# Editing an antibody against DOPA 4,5-dioxygenase

The surface this antibody Fv covered on Acinetobacter DOPA 4,5-dioxygenase was mostly helical, with a hydrophobic patch flanked by lysines and glutamates and a strand along one edge. Nothing was measured in a lab: every structure and outcome here was a computational prediction.

Target sequence: MDHRPDKLFLIYHLHFFFDLEETEYVHKIHEKVTNQISHLAKIFPLLLRPAGPLPKPMFMLEFSKDVMSEIILFFKQYEENYSILIHPELANEVLAHTDHSIWMGKRIPLRLEYLT

Starting antibody: VH: EVQLLESGGGLVQPGGSLRLSCAASGFTDDNHTDSWVRQAPGKGLEWVSSIFDIESFKYYADSVKGRFTISRDNSKNTLYLQMNSLRAEDTAVYYCARRVSYADSKYKGMDVWGQGTTVTVSS VL: QAVLTQPASLSASPGASASLTCTLRSGISIGGETIYWYQQKPGSPPQYLLRYTSESNKQQGSGVPSRFSGSKDASANAGILLISGLQSEDEADYYCMILFGGLEVFGGGTKLTVL

Predicted complex (target, then binder):
């Protein structure tokens, strides 16, 4: 039986992927994100290497489901040029990164073997 | 070929309601934003509302919040704009537009507009 | 204060170039913004021309001639639409747009006259 929580206590992660060649430009994007939406999300520093299932450099946001609409709206300005993964924080991390994930922009292959 | 076709415009009195439709054809299953953009006679373009493919999140210009509702029926590939409590300043040509979020060989960076449908709000 | 400002009109001769500006309001940097450009001829819907973020990040609309190009003037805080080799059919209204916090915001438009 399909059961969804009635309350917006679910936590989501957003991963903004980029190529190393664009690092300086992405620092400017990260500053803009920090300046404009840090009231909606916890914003993590750039990571310049793959990490676990994450195949490329990225930075991450952590936010509550109840601000999802605002987060997605803000990142619409980047989706034509960047790959952005949004997923819930779940015990079953494979489902979080597959069936329950949202992609903005071009989907990229994840290294799912790191989750099992 | 990709197409958007609006319908449902007409003459309506202030305080009335009207529902616009936008039929989409030739598009593939991709990330996109659907929007209504209007143009009053002799004026420029004004964004009215957008609906995302992601969770069908909906966004509205301040001038129409609470009066207009955007929706989409994916089974009919049709975008709608329900307009309530219409005012004279809502008189315009209403365009639907689809912006595909990225281009690959199949989509070529599409930002496609319909021909428009005219709404006249007058006593 | 309007978010985007465009001159109301511009005139240029056939064969010449026209440079159409789209200036962002003070306090909004052009730096990382993507500028979308649309052409509208009388009695017709708008038609997408191109978008420009940077030289490595730009896109021409399908079927849009290469004589249409985008750029930025950082010192003027403005996006630029350059139309070279002007032809009589380029006479139209031109609109810029940005995703301001993700919301679509249009400039007021420029009427280009080719004479």
């Amino acid at each position: 039986m399909d059961h969804r929580p009635d309350k917006l206590f679910l936590i989501y992660h957003l991963h903004f992927f980029f190529d190393l060649e664009e690092t300086e430009y992405v620092h400017k994007i990260h500053e803009k994100v920090t300046n404009q939406i840090s009231h909606l999300a916890k914003i993590f520093p750039l990571l310049l290497r793959p990490a676990g299932p994450l195949p490329k450099p990225m930075f991450m946001l952590e936010f509550s489901k109840d601000v999802m609409s605002e987060i997605i709206l803000f990142f619409k300005q980047y989706e034509e040029n960047y790959s952005i993964l949004i997923h819930p924080e779940l015990a079953n991390e494979v489902l979080a990164h597959t069936d329950h994930s949202i992609w903005m922009g071009k989907r990229i292959p994840l290294r799912l073997e790191y989750l099992t | 070929e990709v197409q958007l076709l609006e319908s449902g415009g007409g003459l309506v009195q202030p305080g009335g309601s009207l529902r616009l439709s936008c039929a989409a054809s030739g598009f593939t299953d991709d990330n996109h934003t659907d929007s209504w953009v209007r143009q009053a006679p002799g004026k420029g373009l004004e964004w009215v509302s957008s609906i995302f493919d992601i969770e069908s999140f909906k966004y509205y210009a301040d001038s129409v919040k609470g009066r207009f509702t955007i929706s989409r029926d994916n089974s009919k590939n049709t975008l709608y704009l329900q307009m309530n409590s219409l005012r004279a300043e809502d008189t315009a040509v209403y365009y639907c537009a689809r912006r595909v979020s990225y281009a690959d060989s199949k989509y070529k960076g599409m930002d496609v507009w319909g021909q428009g449908t005219t709404v006249t709000v007058s006593s | 204060q309007a978010v985007l400002t465009q001159p109301a009109s511009l005139s240029a001769s056939p064969g010449a170039s026209a440079s159409l500006t789209c200036t962002l309001r003070s306090g909004i940097s052009i730096g990382g913004e993507t500028i979308y450009w649309y052409q509208q001829k009388p009695g017709s819907p708008p038609q997408y021309l191109l978008r420009y973020t940077s030289e490595s990040n730009k896109q021409q609309g399908s079927g849009v001639p290469s004589r249409f190009s985008g750029s930025k003037d950082a010192s003027a805080n403005a996006g630029i639409l350059l139309i070279s080799g002007l032809q009589s059919e380029d006479e139209a209204d031109y609109y810029c747009m940005i995703l301001f916090g993700g919301l679509e915001v249009f400039g007021g438009g420029t009427k280009l006259t080719v004479l």

Numbering runs sequentially along each chain, without an antibody numbering scheme. Each mutant was built on the working design, the best one up to that point.

## Mutant 1

The edits were heavy-chain Phe57 to Tyr and light-chain Thr34 to Ser. Phe57, in CDR-H2, had rested on target Met68, Ser69 and Ile72, while Thr34 had grazed target Asn81.

In the prediction, the pair seemed to hurt binding badly. No reliable pose emerged to explain why such modest changes cost so much.

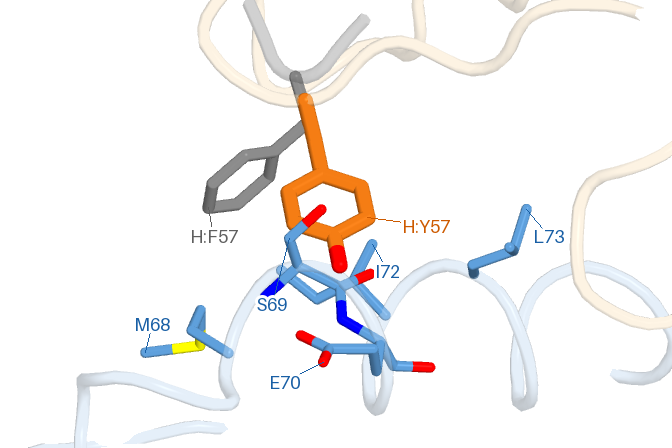
Heavy-chain Phe57 (gray) to Tyr (orange), overlaid on the earlier pose beside target Met68, Ser69 and Ile72 (blue). Each close-up shows one of several predicted models, with close polar atoms joined by dashes; the discussion ignores those that don't recur across predictions.

## Mutant 2

In CDR-H3, heavy-chain Lys106 went to Asn and Tyr107 to Val. Neither had touched the target consistently.

This mutant showed much poorer predicted binding and could not be placed with confidence. The edits may have disturbed the loop's shape.

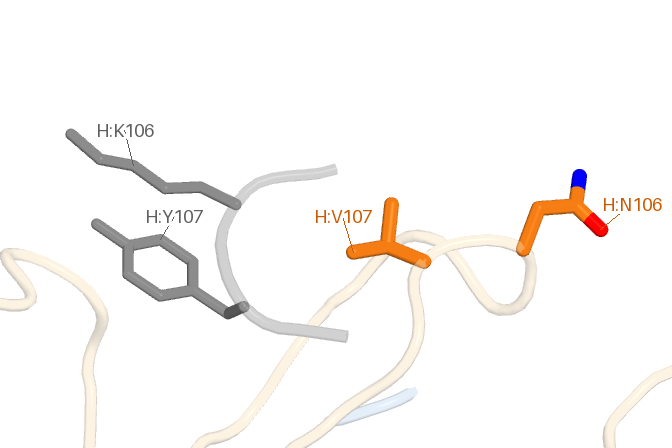
Heavy-chain Lys106 to Asn and Tyr107 to Val, overlaid on the earlier pose with no target residue nearby.

## Mutant 3

Heavy-chain Lys106 to Asn returned alongside light-chain Gly32 to Leu. The glycine, in CDR-L1, had made a backbone hydrogen bond to target Tyr25.

These edits strengthened modelled binding, and both entered the working design. Leu32 lay against target Tyr25, Lys28, Ile29 and Lys32, while Asn106 made no lasting contact. Leucine plausibly suited the aromatic ring and the lysines' hydrocarbon stems, although its effect was not isolated.

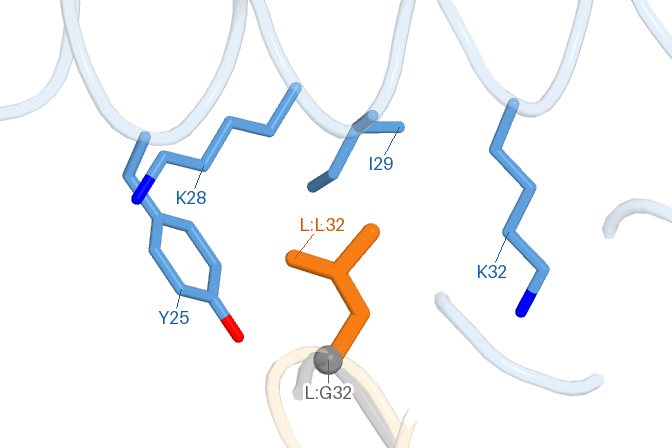
Light-chain Gly32 to Leu, with target Tyr25, Lys28, Ile29 and Lys32.

## Mutant 4

Heavy-chain Phe57 to Tyr was paired with light-chain Gly101 to Arg. That CDR-L3 glycine had brushed target Leu73, Phe74 and Gln77.

Predicted affinity sank far below the working design's. Tyr57 kept the phenylalanine's contacts, Arg101 only skimmed the surface, and heavy-chain Asp53 lost a salt bridge to target Lys76. A bulky cation may have fitted poorly beside the hydrophobic patch.

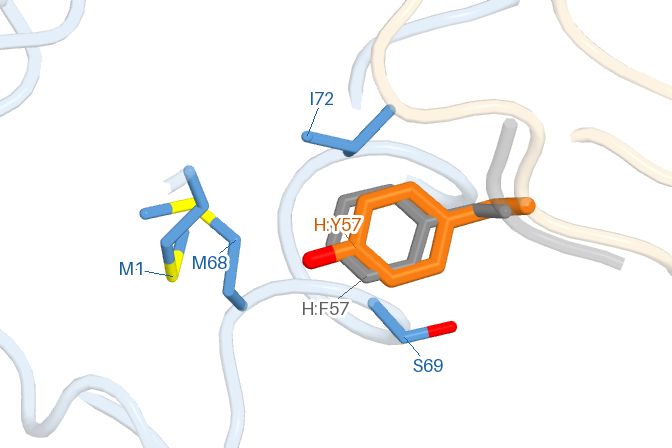
Heavy-chain Phe57 to Tyr, with target Met68, Ser69 and Ile72.

## Mutant 5

Heavy-chain Phe57 to Tyr now came with light-chain Gly31 to Glu, at a position in faint contact with target Tyr25.

The complex was predicted to form more readily, and both edits were kept. Glu31 made a salt bridge to target Lys28 and a backbone hydrogen bond to Tyr25, though light-chain Leu32 slipped off target Ile29. Because mutant 4 also carried Tyr57, the gap between the two traced to their light-chain edits.

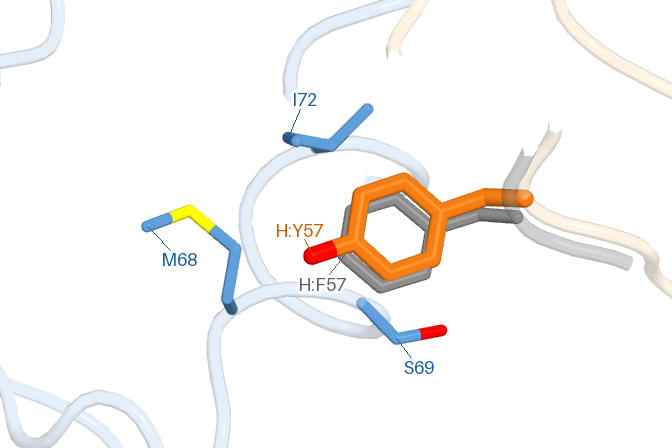
Heavy-chain Phe57 to Tyr, beside target Met68, Ser69 and Ile72.

## Mutant 6

The edits were heavy-chain Val100 to Arg and light-chain Leu32 to Val. Val100 had grazed target Glu80, and Leu32 had covered target Tyr25, Lys28 and Lys32.

Computed binding came out weaker than the working design's. Arg100 found no stable partner, Val32 reached only Lys28, and light-chain Glu31 lost its hydrogen bond to Tyr25. Valine was perhaps too short to span the site.

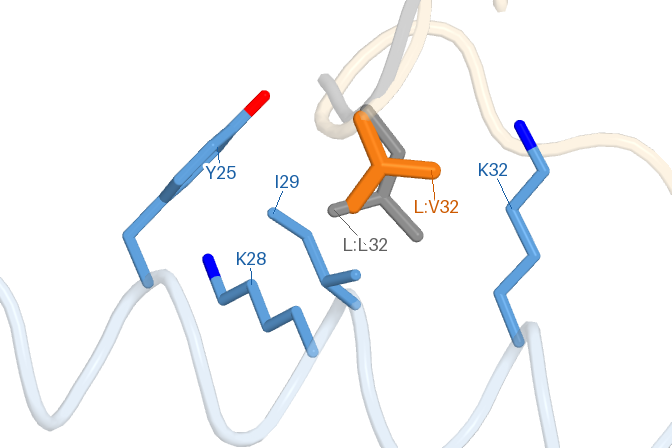
Light-chain Leu32 to Val, with target Tyr25, Lys28, Ile29 and Lys32.

## Mutant 7

Heavy-chain Tyr102 to Gln and Met110 to Ser accompanied light-chain Arg51 to Gln. Tyr102 had leaned on target Lys106, Met110 had lacked a regular contact, and the framework residue Arg51 had formed a salt bridge with target Glu80.

The set seemed binding-neutral in the prediction and was not adopted. Gln102 let go of the target, while Gln51 hydrogen-bonded to Glu80, possibly standing in for the salt bridge.

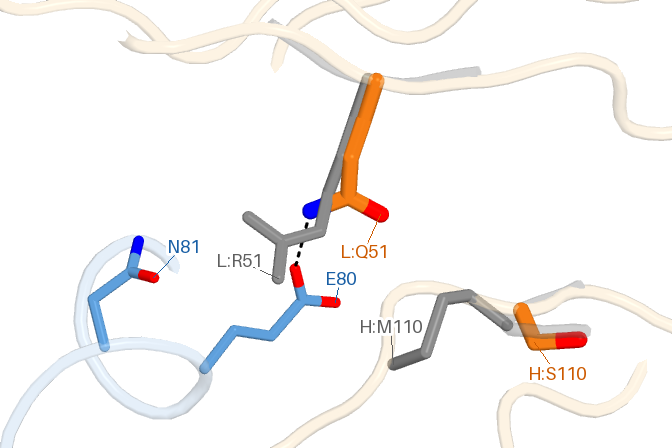
Light-chain Arg51 to Gln and heavy-chain Met110 to Ser, with target Glu80 and Asn81.

## Mutant 8

Heavy-chain Thr33 to Asp and Lys108 to Arg joined light-chain Thr53 to Leu. Thr33, in CDR-H1, had hydrogen-bonded to target Lys76. Lys108 had held no steady contact, and Thr53 had skimmed target Tyr25 and Asn81.

Together they strengthened predicted binding, and all three were carried forward. Asp33 formed a salt bridge with Lys76, Arg108 settled against target Glu80, and Leu53 stayed peripheral. The gains apparently outweighed Asp33's closeness to the like-charged target Glu79 and two lost heavy-chain contacts: Asp53 with target Lys76, and Tyr102 with target Lys106.

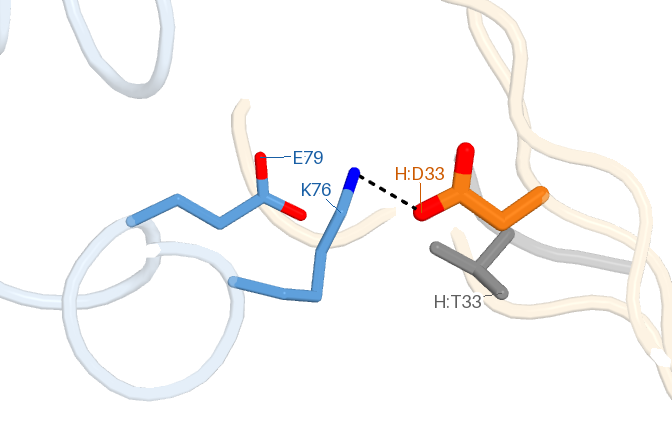
Heavy-chain Thr33 to Asp, with target Lys76 and Glu79.

## Mutant 9

Heavy-chain Tyr59 went to Lys and Arg108 to Asn. Tyr59 had hydrogen-bonded to the backbone of target Ser69 and touched Leu73, while Arg108 had rested on target Glu80.

The mutant showed far poorer modelled binding, with no dependable pose. Giving up contacts in two loops at once was a plausible cause.

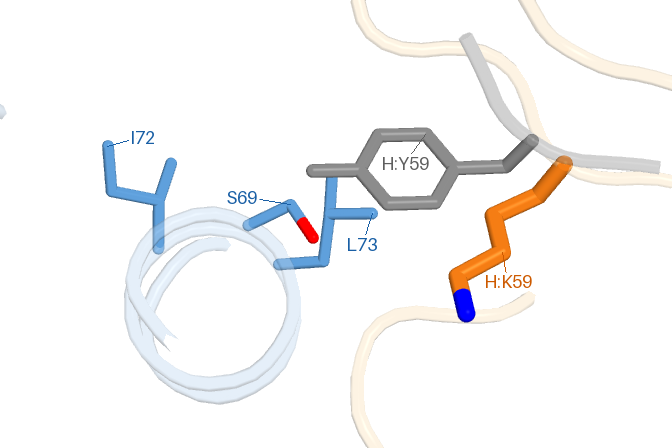
Heavy-chain Tyr59 to Lys, with target Ser69, Ile72 and Leu73.

## Mutant 10

Heavy-chain Tyr57 to Phe and Arg108 to His came with light-chain Leu99 to Ile. On the target, Tyr57 had covered Met68, Ser69 and Ile72, Arg108 had met Glu80, and Leu99 had met Gln77.

Expected affinity fell far below the working design's. All three replacements kept the same partners, so the contacts did not explain the drop.

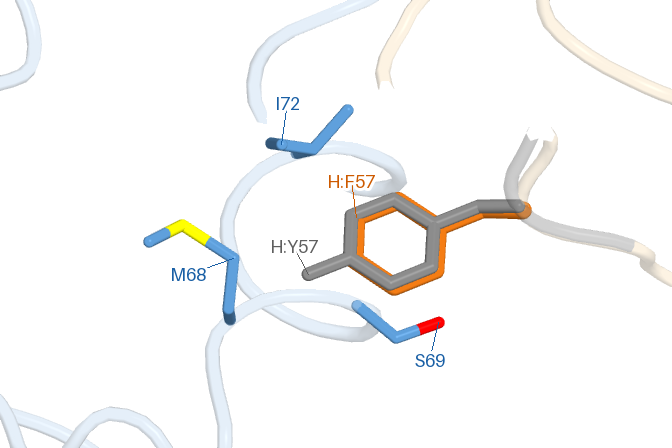
Heavy-chain Tyr57 to Phe, with target Met68, Ser69 and Ile72.

## Mutant 11

The edits were heavy-chain Phe52 to Ala and light-chain Glu33 to Ser. Phe52 had pressed against target Ile72, Leu73 and Lys76, and Glu33 had made a salt bridge with target Lys32.

The complex was predicted to form much less readily. The antibody shifted, leaving Ala52 against target Pro50 and Ser33 unpartnered. Removing both a ring and a charge pair probably unseated it.

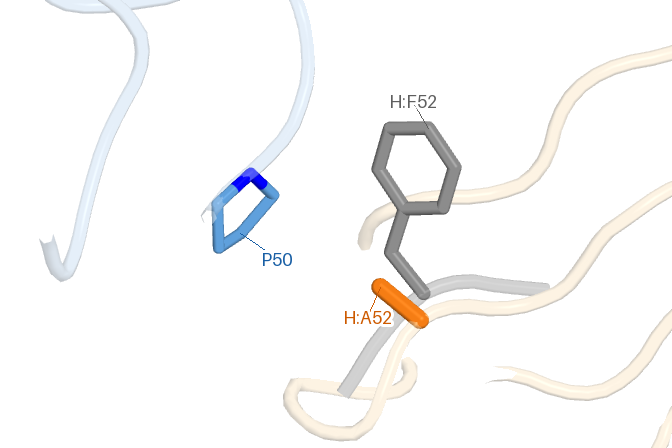
Heavy-chain Phe52 to Ala near target Pro50, with the old binder overlaid on the new pose.

## Mutant 12

Heavy-chain Tyr57 to Ser and Tyr102 to Trp were combined with light-chain Leu103 to Arg. On the target, Tyr57 had covered Met68, Ser69 and Ile72, Tyr102 had brushed Glu79 and Lys106, and Leu103 had rested on Leu73.

Binding came out weaker in the prediction. Trp102 lay against target Gly105 and Lys106, and Arg103 still met Leu73, but Ser57 only grazed Ile72. The added packing may not have repaid the missing ring.

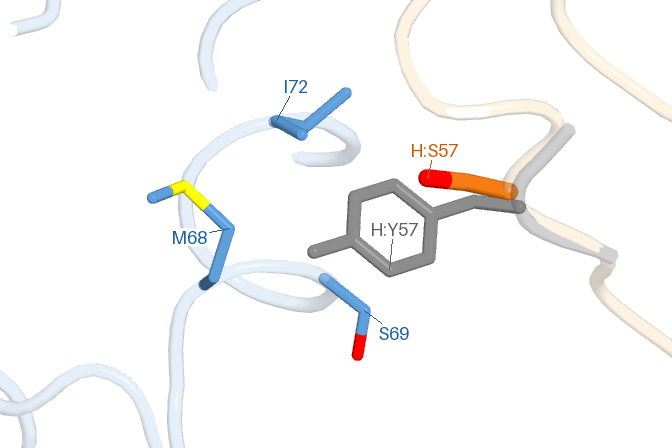
Heavy-chain Tyr57 to Ser, with target Met68, Ser69 and Ile72.

## Mutant 13

Heavy-chain Tyr57 to His, over target Met68 and Ile72, came with light-chain Leu53 to Ile and Gly102 to Asp. Leu53 had lightly touched target Tyr25 and Asn81, as Gly102 had target Leu73, Phe74 and Gln77.

The trio seemed to hurt computed binding severely, and the pose was uncertain. Adding polarity and charge around the hydrophobic patch was one possible reason.

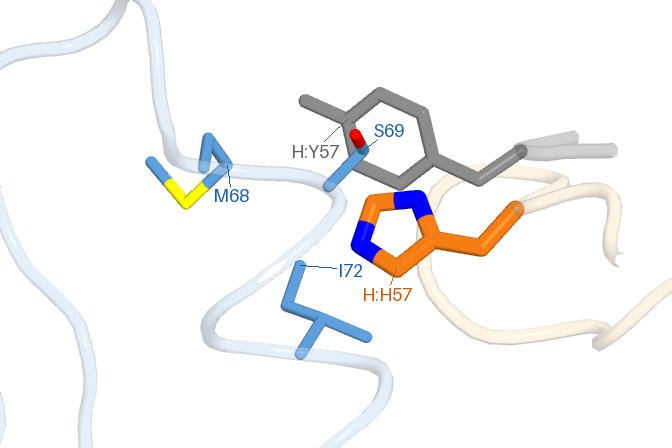
Heavy-chain Tyr57 to His, overlaid on the earlier pose with target Met68, Ser69 and Ile72.

## Mutant 14

Heavy-chain Tyr57 to Val, on the same patch, accompanied light-chain Arg51 to Tyr and Leu53 to Val. Arg51 had paired with target Glu80, and Leu53 had sat at the interface's fringe.

This mutant showed much poorer predicted binding and no trustworthy pose. Reduced packing and the loss of a charge partner could both have contributed.

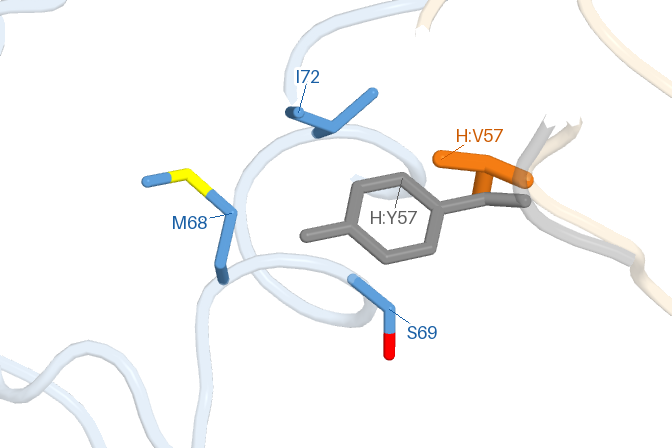
Heavy-chain Tyr57 to Val, overlaid on the earlier pose with target Met68, Ser69 and Ile72.

## Mutant 15

Heavy-chain Tyr57 to Phe and light-chain Leu32 to Gly restored two starting residues. Tyr57 had covered target Met68, Ser69 and Ile72, and Leu32 target Tyr25, Lys28 and Lys32.

The reversions greatly weakened modelled binding. Phe57 held its contacts, but Gly32 hardly reached the helix, and light-chain Glu31 lost its hydrogen bond to Tyr25. This suggested a role for leucine's bulk, without excluding one for Tyr57's hydroxyl.

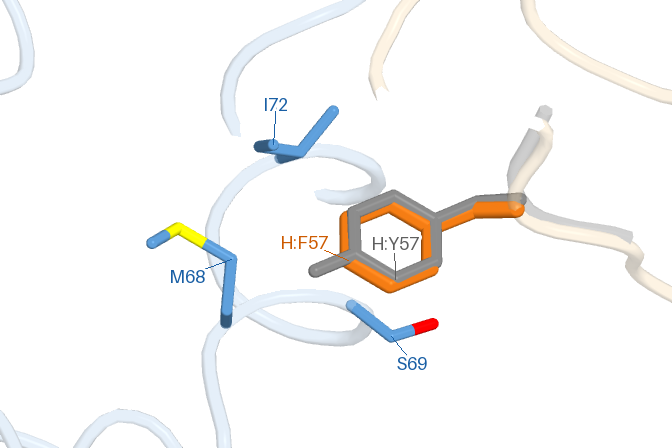
Heavy-chain Tyr57 to Phe, beside target Met68, Ser69 and Ile72.

## Mutant 16

The edits were heavy-chain Phe52 to Leu and light-chain Leu32 to Ile. Phe52 had spanned target Ile72, Leu73 and Lys76, while Leu32 had lain along the target's Tyr25 helix.

Predicted affinity dropped below the working design's. Ile32 kept leucine's partners and added target Ile29, but Leu52 retained only Lys76. Lost hydrophobic coverage there seemed the likelier cause.

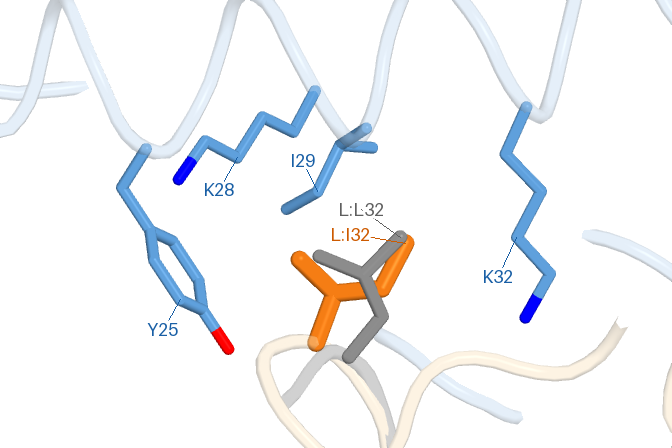
Light-chain Leu32 to Ile, with target Tyr25, Lys28, Ile29 and Lys32.

## Mutant 17

At the same two packing sites, heavy-chain Phe52 went to Gly and light-chain Leu32 to Tyr.

The complex was expected to form far less readily. In a different pose, Gly52 had no lasting contact and Tyr32 met target Lys42 and Phe44. As in mutant 11, stripping position 52 coincided with a move, suggesting that its ring helped anchor the antibody.

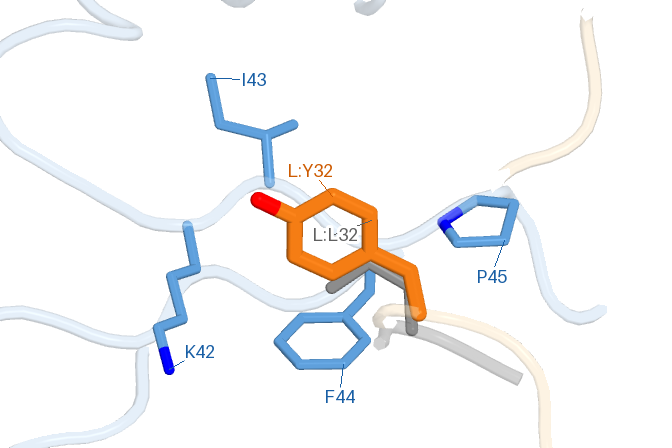
Light-chain Leu32 to Tyr near target Lys42 and Phe44, with the old binder overlaid on the new pose.

## What this target wanted

Mutant 8 was the best design, with far better predicted binding than the start. It carried heavy-chain Asp33, Tyr57, Asn106 and Arg108, plus light-chain Glu31, Leu32 and Leu53.

Final antibody: VH: EVQLLESGGGLVQPGGSLRLSCAASGFTDDNHDDSWVRQAPGKGLEWVSSIFDIESYKYYADSVKGRFTISRDNSKNTLYLQMNSLRAEDTAVYYCARRVSYADSNYRGMDVWGQGTTVTVSS VL: QAVLTQPASLSASPGASASLTCTLRSGISIELETIYWYQQKPGSPPQYLLRYLSESNKQQGSGVPSRFSGSKDASANAGILLISGLQSEDEADYYCMILFGGLEVFGGGTKLTVL

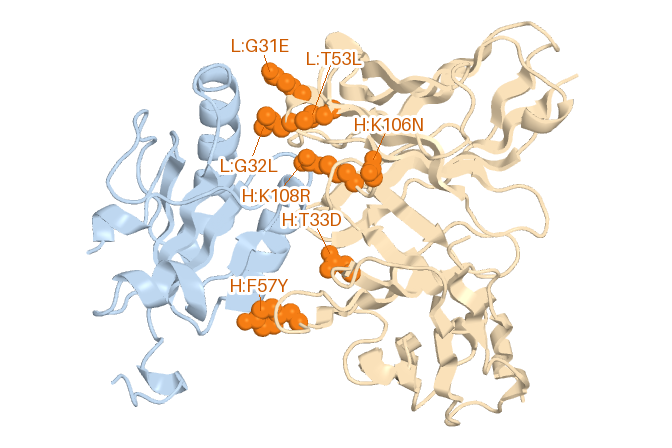
The final complex, with the target pale blue, the binder pale orange and changed side chains as orange spheres.

Edits always came in groups, so single-position preferences remained inferences. The predictions favored aromatic rings at heavy-chain 52, 57 and 59, covering target Met68, Ile72 and Leu73. Along the target's Tyr25 helix, they favored a leucine-sized aliphatic side chain at light-chain 32, between acids at 31 and 33 that paired with target Lys28 and Lys32. They also favored an acid at heavy-chain 33 for target Lys76, and, around target Glu80, arginine at heavy-chain 108 with arginine or glutamine at light-chain 51.

They disfavored combinations that shrank heavy-chain 52 or 57 or light-chain 32, replaced heavy-chain Tyr59 or Tyr107, or put charges at light-chain 101 to 103 beside target Leu73.